Substitution trials on a nanobody designed against a nuclear transport factor 2 family protein

Target, a nuclear transport factor 2 family protein from Gammaproteobacteria: MNDSKKLEHFLHVQVEHWNKGDKEGFLGCYRDIAENGLDIEYVGYPKADPWVTLNAMWDQEREKIRIDILAAIVSGNEAACHHRNNRTTGEPATHTIELYKFENGHLSARYFIGR

Starting nanobody binder, numbered sequentially along the chain: QVQLVETGGGLVQAGGSLRLSCAASGRTSDINIAAWFRQAPGTEREFVALIILGFLPFYADSVKGRFVISRDNDKNMAYLQMNSLKSEDTAIYYCGASSRGLNEDGSYEDNMDYWGQGTQVTVSS

Here is the predicted structure of the unmutated complex.
Amino acid sequence: MNDSKKLEHFLHVQVEHWNKGDKEGFLGCYRDIAENGLDIEYVGYPKADPWVTLNAMWDQEREKIRIDILAAIVSGNEAACHHRNNRTTGEPATHTIELYKFENGHLSARYFIGR
Amino acid sequence: QVQLVETGGGLVQAGGSLRLSCAASGRTSDINIAAWFRQAPGTEREFVALIILGFLPFYADSVKGRFVISRDNDKNMAYLQMNSLKSEDTAIYYCGASSRGLNEDGSYEDNMDYWGQGTQVTVSS
């Protein structure tokens, strides 16, 4: 009910939908939490429309990646997550650090892409 | 460390289509940006399209809706599908790649760590 609980729920459920291949559930998680707006940034790269970004992410990467949440720390209306992105092709996994802020129905996500 | 080779250039009539390919070899796992630039005689090289992180594209206004950049994640290939070609598209097309993010106050060109040798595209009337 509060922002911290909503954010924590979102962090886990979005990955559940990703891993089970449920596009509408995955997009729905963002739609549900970001009632008053969504921003998505790959740090160090230009921003695109967040819904274009989410759809491109799904369409291009979903079949190739299974996500393990290695850490998810929520503090108030902010969170930091560490994902291991396992590749179905057998290539080495990649890692991301994701920083989230959630306030007044607005979700901002900033992704740091590791090797 | 990374070598880029363009193919697919040639002569095409206005209104036609052409697909350029950029093959990357070497330490390609570090490449986060693939891009296409072009240079016509007597002009400076200009940005055409780029794709970040293998999936998210950006285009120069002059080519939006006509050109499509893509990447084959498994083959270390980037492509530029050029449709509805105009004489103004005549240029040498260069593939660029970067393992860094984009410079905040620089052009996309300044961010490229690697360049191909270029392939000529000529659009005849």
């Amino acid at each position: 009910m509060n922002d911290s609980k909503k954010l924590e729920h979102f962090l886990h459920v979005q990955v559940e939908h990703w891993n089970k291949g449920d596009k509408e559930g995955f997009l729905g998680c963002y739609r549900d939490i970001a009632e008053n707006g969504l921003d998505i940034e790959y740090v160090g790269y230009p921003k695109a429309d967040p819904w274009v970004t989410l759809n491109a992410m799904w369409d291009q990467e979903r079949e190739k990646i299974r996500i393990d949440i290695l850490a998810a720390i929520v503090s108030g209306n902010e969170a930091a997550c560490h994902h291991r992105n396992n590749r179905t092709t057998g290539e080495p996994a990649t890692h991301t650090i994701e920083l989230y802020k959630f306030e007044n129905g607005h979700l901002s996500a900033r992704y740091f892409i590791g090797r | 460390q990374v070598q880029l080779v363009e193919t697919g250039g040639g002569l095409v009539q206005a209104g036609g289509s052409l697909r350029l390919s950029c093959a990357a070899s070497g330490r390609t796992s570090d490449i986060n940006i693939a891009a296409w630039f072009r240079q016509a005689p007597g002009t400076e090289r200009e940005f055409v399209a780029l794709i970040i992180l293998g999936f998210l594209p950006f285009y120069a206004d002059s080519v939006k809706g006509r050109f499509v950049i893509s990447r084959d994640n498994d083959k270390n290939m980037a492509y530029l599908q050029m449709n509805s070609l105009k004489s103004e598209d005549t240029a040498i097309y260069y593939c660029g790649a970067s393992s860094r993010g984009l410079n905040e106050d620089g052009s996309y060109e300044d961010n490229m760590d690697y360049w191909g040798q270029g392939t000529q595209v000529t659009v005849s009337s």

All structures and binding changes described here were computational predictions rather than experimental observations.

Trial 1. The starting design, as the current lead, received I33->E in CDR1 and L102->T in CDR3. I33 had rested on target Y45, while L102 had touched target P46 and formed a backbone hydrogen bond with target G44. Together, the substitutions decreased the predicted affinity. The variant could not be placed reliably, perhaps because charged and polar groups suited this largely nonpolar loop poorly.

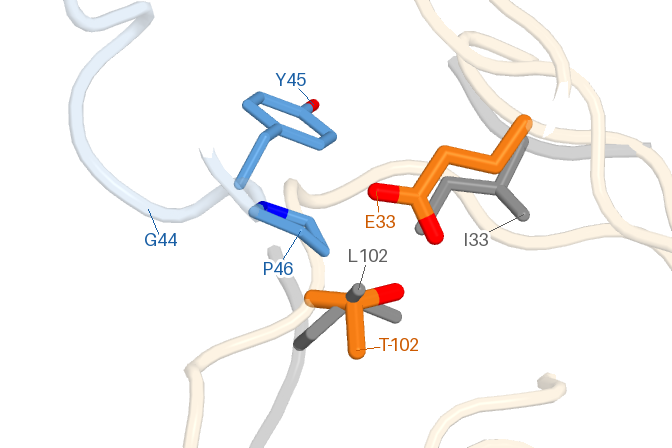
I33->E and L102->T overlaid on the earlier pose near target G44, Y45 and P46, with old side chains gray, new ones orange and target residues blue. Only one of the repeated predictions is pictured each time, with dashes for its possible hydrogen bonds; the discussion ignores those that don't recur across predictions.

Trial 2. I52->V and G54->S in CDR2 were combined with G101->P in CDR3. I52 had contacted target Y45, G54 had no consistent partner, and G101 had grazed target G44 and Y45. The set weakened the modelled affinity. No dependable binding geometry emerged, so contacts could not explain the result.

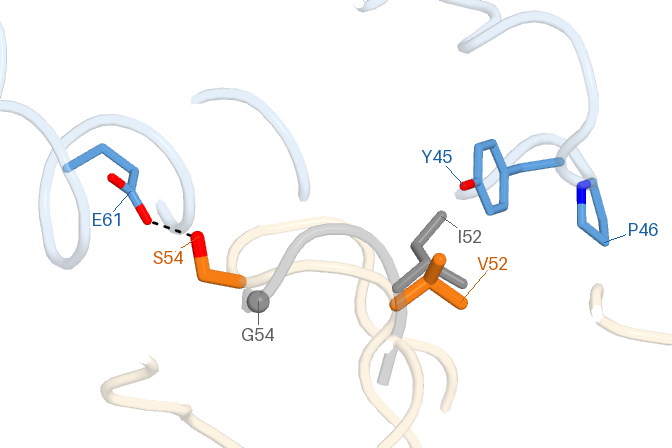
I52->V and G54->S with target Y45, P46 and E61.

Trial 3. The substitutions were I52->M and F55->K. I52 had met target Y45, and F55 had lain against target Y42, A56, M57 and Q60. Placed in the current lead, they shifted predicted binding unfavorably. The pose was uncertain, although exchanging a well-packed ring for a charge plausibly contributed.

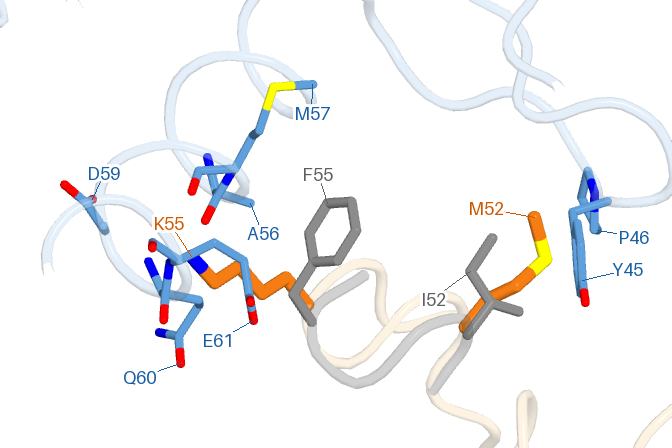
F55->K and I52->M overlaid on the earlier pose near target Y45, A56, M57 and Q60.

Trial 4. N32->S, F55->Y and L56->A were made together. N32 had touched and hydrogen-bonded to target Y45, F55 had covered the patch around target M57, and L56 had met target A48. The modelled interaction was undermined. No reliable pose resulted; shorter side chains at 32 and 56, or the added hydroxyl at 55, may have fitted less well.

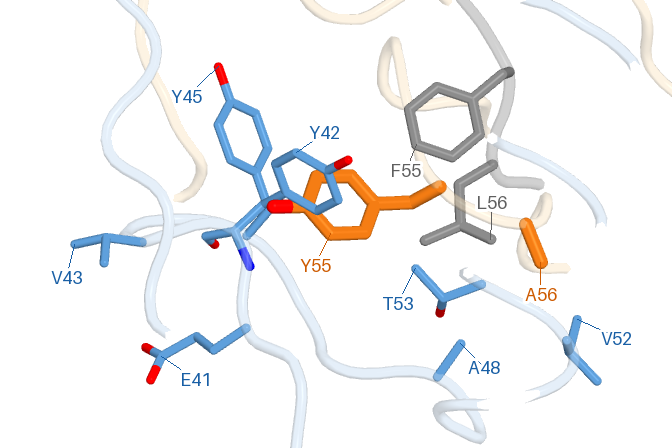
F55->Y and L56->A overlaid on the earlier pose near target Y42, A48 and T53.

Trial 5. I52->D, L53->Y and F58->W all fell in CDR2. I52 had touched target Y45, L53 target Y42, Y45 and I113, and F58 target P46 and A48. Carrying these, the binder formed a weaker predicted interaction than the current lead. Its placement was unresolved, possibly because it brought a carboxylate and bulkier rings into nonpolar contacts.

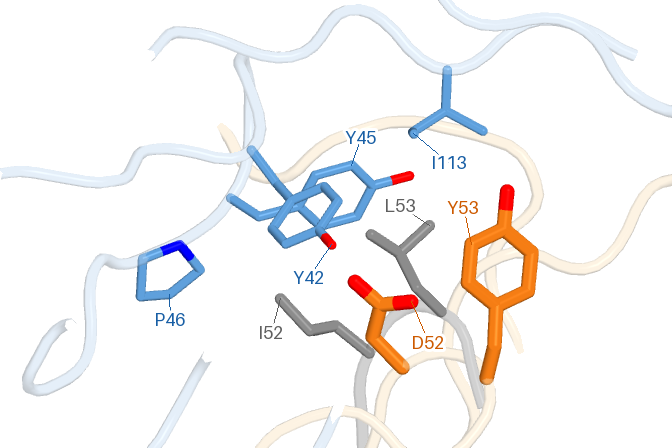
L53->Y and I52->D overlaid on the earlier pose near target Y42, Y45 and I113.

Trial 6. N32->G, F55->L and L102->R replaced binder residues that had engaged target Y45, the M57 patch and G44 and P46, respectively. In the prediction, the variant looked like a worse binder than the current lead. It had no trustworthy pose, and the loss of an amide, a ring or a nonpolar side chain could each have mattered.

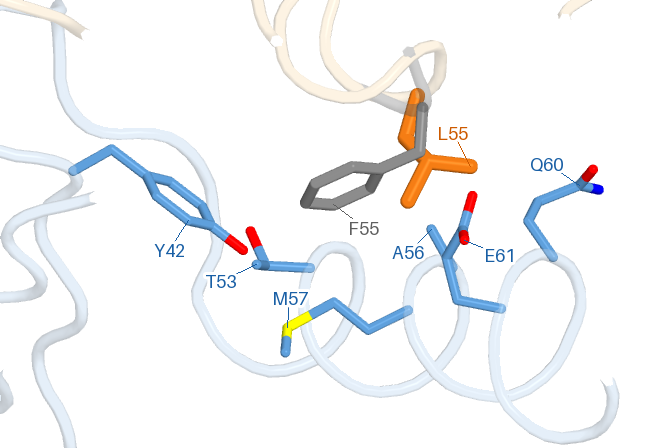
F55->L with target Y42, A56, M57 and Q60.

Trial 7. This trial combined L56->Q, F58->I and G101->K. L56 had touched target A48, F58 target P46 and A48, and G101 had brushed target G44 and Y45. The changes lowered the computed affinity. The complex was poorly defined, leaving reduced nonpolar coverage of the target loop as only a tentative explanation.

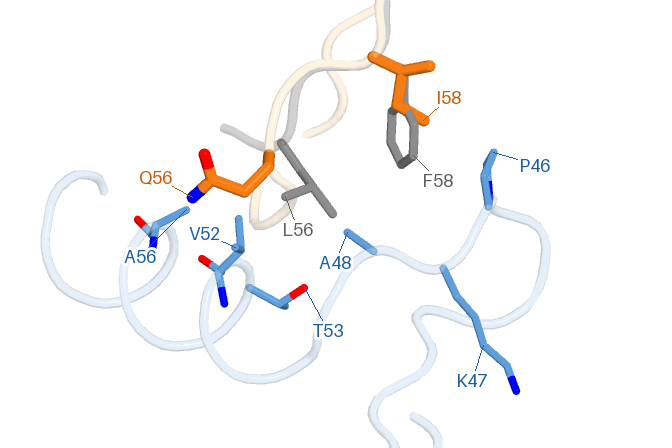
F58->I and L56->Q overlaid on the earlier pose near target P46, K47 and A48.

Trial 8. D30->S, L56->K and Y108->R each made the binder more positive. D30 and Y108 had only skimmed target R115 and P46, respectively, and L56 had rested on target A48. The combination weakened predicted affinity. No convincing pose was obtained, so an effect of charge could not be separated from lost packing.

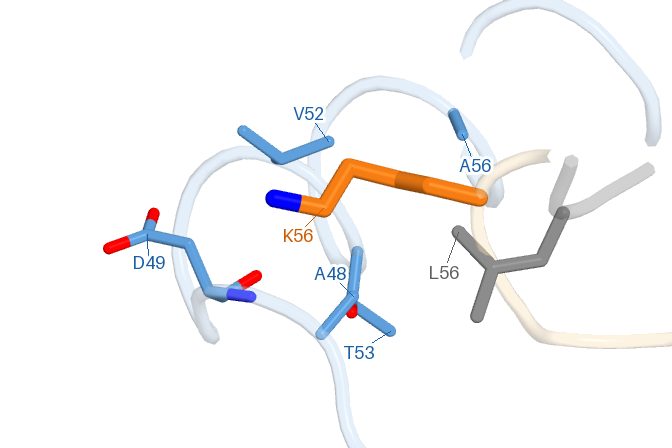
L56->K overlaid on the earlier pose near target A48, D49 and T53.

Trial 9. L53->F, P57->T and G101->P were introduced. L53 had contacted target Y42, Y45 and I113, P57 had no regular partner, and G101 had lightly touched target G44 and Y45. In the current lead, they shifted predicted binding favorably, and all three were carried forward. F53 kept the leucine's partners, P101 settled against target G44 and Y45, and T57 stayed clear of the target. Binder N32 lost its packing against target Y45. The larger ring may have filled the space beside the tyrosines better, and proline may have stiffened CDR3, but neither was tested alone.

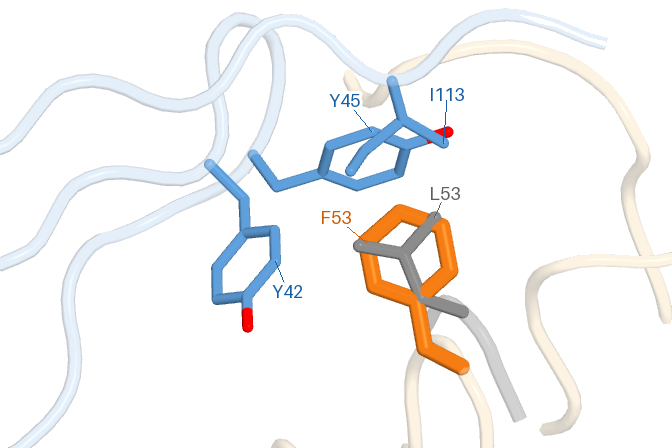
L53->F with target Y42, Y45 and I113.

Trial 10. I52->V and G54->S were applied to the new lead, in which I52 touched target Y45 and G54 grazed target Q60. The modelled interaction was reinforced, and both were kept. V52 still met target Y45, while S54 touched target Q60 and hydrogen-bonded to target E61, a likely source of the gain. Binder F55 exchanged target Q60 for T53. This design differed from that of trial 2 only by L53->F and P57->T, so one or both had changed the outcome.

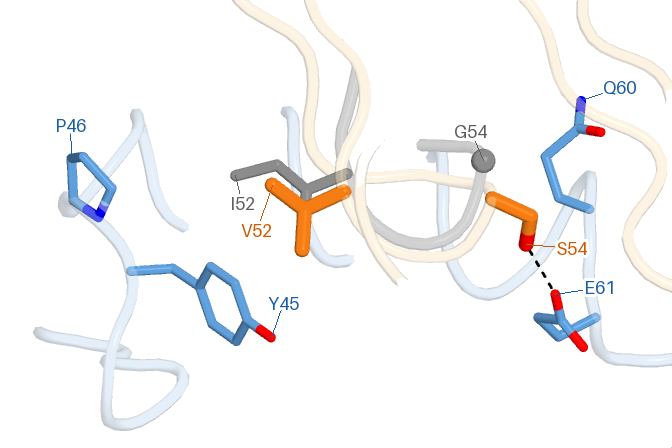
I52->V and G54->S with target Y45, Q60 and E61.

Trial 11. The substitutions were I33->V, A34->V and D105->G. Of the old residues, only I33 had a steady contact, with target Y45. Carrying them, the binder formed a stronger predicted interaction and became the current lead. V33 retained target Y45, and neither V34 nor G105 engaged the target. The contacts did not explain the gain, which may have arisen within the binder's loops.

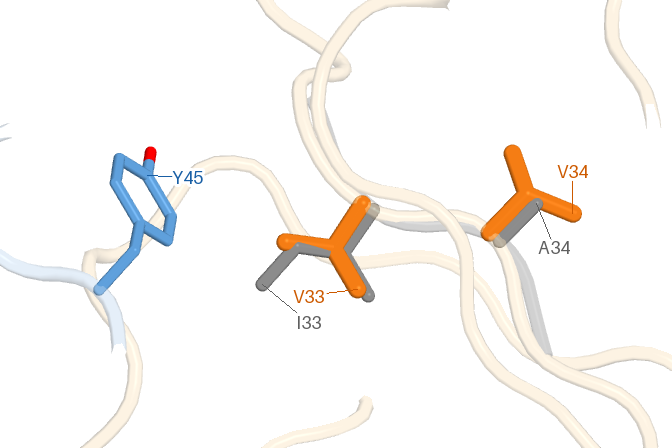
I33->V and A34->V with target Y45.

Trial 12. L56->I, F58->M and P101->R were tested. In the current lead, L56 touched target Y42, F58 spanned target P46, K47 and A48, and P101 met target G44. The variant looked like a worse binder in the model. I56 kept target Y42, and R101 touched target G44 and Y45 and hydrogen-bonded to the backbone of target I113, but M58 reached only target P46. Losing the broad ring, or the proline's rigidity, may have outweighed the new bond.

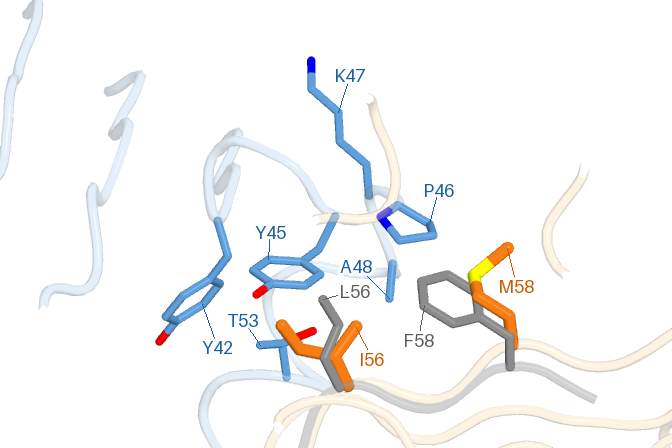
L56->I and F58->M with target Y42, P46, K47 and A48.

Trial 13. N103->D and N111->L altered CDR3 residues without steady target contacts. The pair left predicted affinity about the same and was not retained. D103 touched target G44 and formed a backbone hydrogen bond with it, while L111 stayed out of contact. An added hydrogen bond therefore did not guarantee a predicted gain.

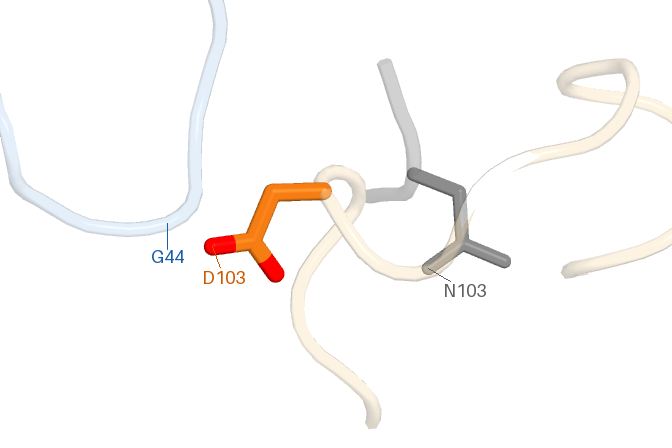
N103->D with target G44.

Trial 14. F53->H, F58->Y and R100->Y were combined. F53 had lain against target Y42, Y45 and I113, F58 against target P46, K47 and A48, and R100 had brushed target Y45. The set greatly weakened modelled affinity. H53 kept only target I113, Y58 held only target P46, adding a hydrogen bond to its backbone, and Y100 had no steady partner. Binder N32 also lost its hydrogen bond to target Y45, and L102 its contact with target P46. The more polar rings probably covered this surface less well.

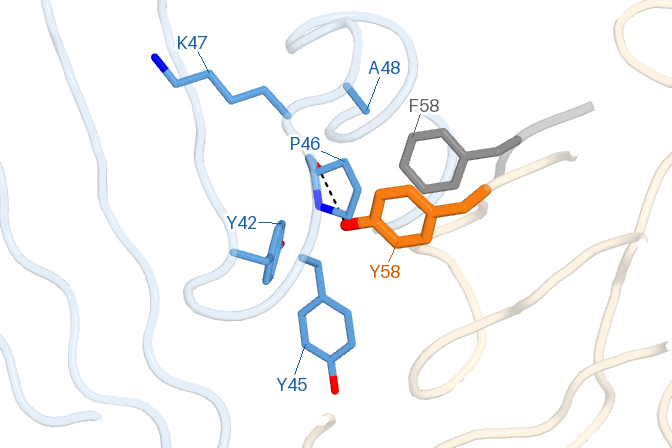
F58->Y with target P46, K47 and A48.

Trial 15. The trial comprised F53->V, L56->N and S99->I. F53 had touched target Y42, Y45 and I113, L56 target Y42, and S99 nothing consistently. Placed in the current lead, they shifted computed binding unfavorably. V53 lost target Y42, N56 moved to target A48 and T53, hydrogen-bonding to the latter, and I99 remained unengaged. Binder S54 lost its bond to target E61, and F55 traded target Y42 and T53 for Q60. New contacts from N32 to target Y45 and S54 to target Y42 apparently did not compensate for the loosened grip of CDR2.

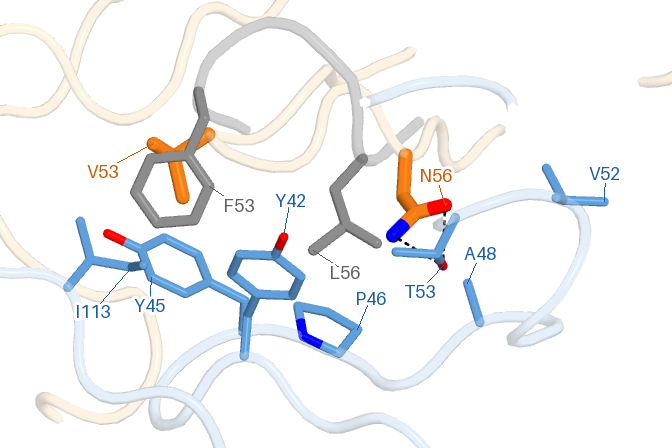
F53->V and L56->N with target Y42, Y45, A48, T53 and I113.

Trial 16. F53->L, S54->G and P101->G restored starting residues. F53 had contacted target Y42, Y45 and I113, S54 had bonded to target E61, and P101 had rested on target G44. The predicted interaction was severely undermined. L53 no longer reached target I113, and both glycines made only glancing contact. Target T53 passed from binder F55 to L56, F55 gained target Q60, and framework D74 lost its salt bridge to target K64. The result supported the three replaced residues as a group, without ranking them.

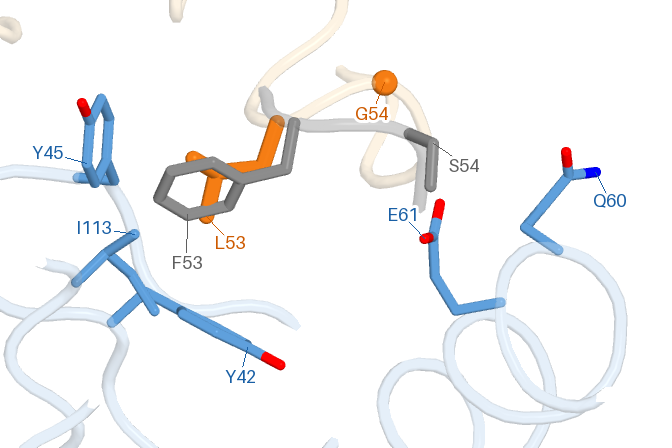
F53->L and S54->G with target Y42, Y45, Q60, E61 and I113.

Trial 17. S54->T, S99->Y and L102->Q were made. S54 had bonded to target E61, S99 had no steady partner, and L102 had touched target Y45 and P46 while pairing with the backbone of target G44. Carrying these, the binder formed a far weaker predicted interaction. The pose shifted: T54 kept the bond to target E61, Y99 met target R115, and Q102 touched target G44 and Y45 but lost P46 and moved its backbone bond to Y45. Binder L50, F58 and Y108 gained target Y45, whereas F53 left it, N32 lost its bond to it, and F58 lost target K47. The CDR3 changes may have pulled the binder out of register.

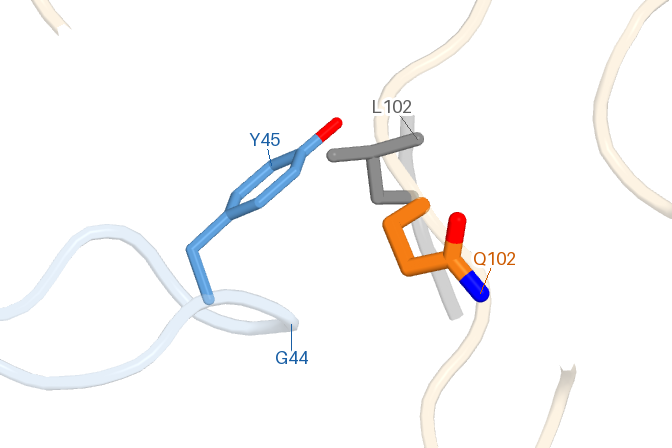
L102->Q with target G44 and Y45, the earlier binder overlaid on the new pose.

The best design was that of trial 11, carrying I33->V, A34->V, I52->V, L53->F, G54->S, P57->T, G101->P and D105->G. It was predicted to bind far better than the starting design, with moderate confidence in its interface.

Final sequence: QVQLVETGGGLVQAGGSLRLSCAASGRTSDINVVAWFRQAPGTEREFVALIVFSFLTFYADSVKGRFVISRDNDKNMAYLQMNSLKSEDTAIYYCGASSRPLNEGGSYEDNMDYWGQGTQVTVSS

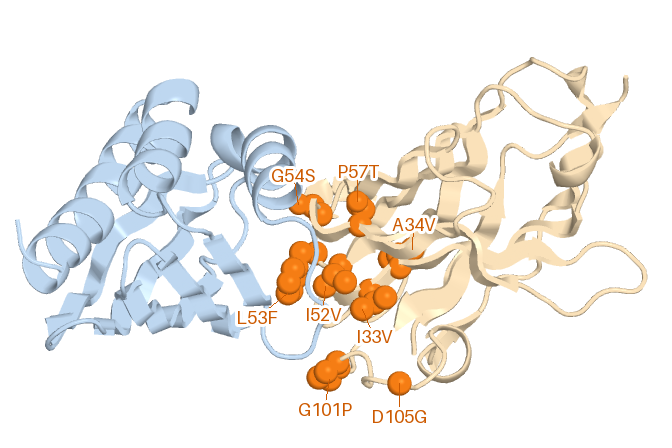
The final complex, with the target pale blue, the binder pale orange and side chains differing from the start as orange spheres.

The predictions favored a mostly nonpolar grip on target Y42 and the loop from G44 to A48. Target Y45 was central, surrounded by binder V33, V52, F53 and L102 and hydrogen-bonded by N32. Phenylalanine was preferred at binder positions 53, reaching target Y42, Y45 and I113; 55, covering Y42 and the helix at T53, A56, M57 and E61; and 58, spanning P46 to A48. Binder L56 added contact with target Y42, while P101 and the backbone of L102 held target G44.

Polar contacts in the favored design included a small hydroxyl at binder position 54 for target E61, and the untested framework D74, which paired with target K64 and R87 despite lying near E91. Because substitutions were always grouped, individual preferences remained inferences. On that basis, the predictions argued against charged or polar replacements at the nonpolar positions, smaller side chains at 53, 55 and 58, and trading broad packing for an extra hydrogen bond.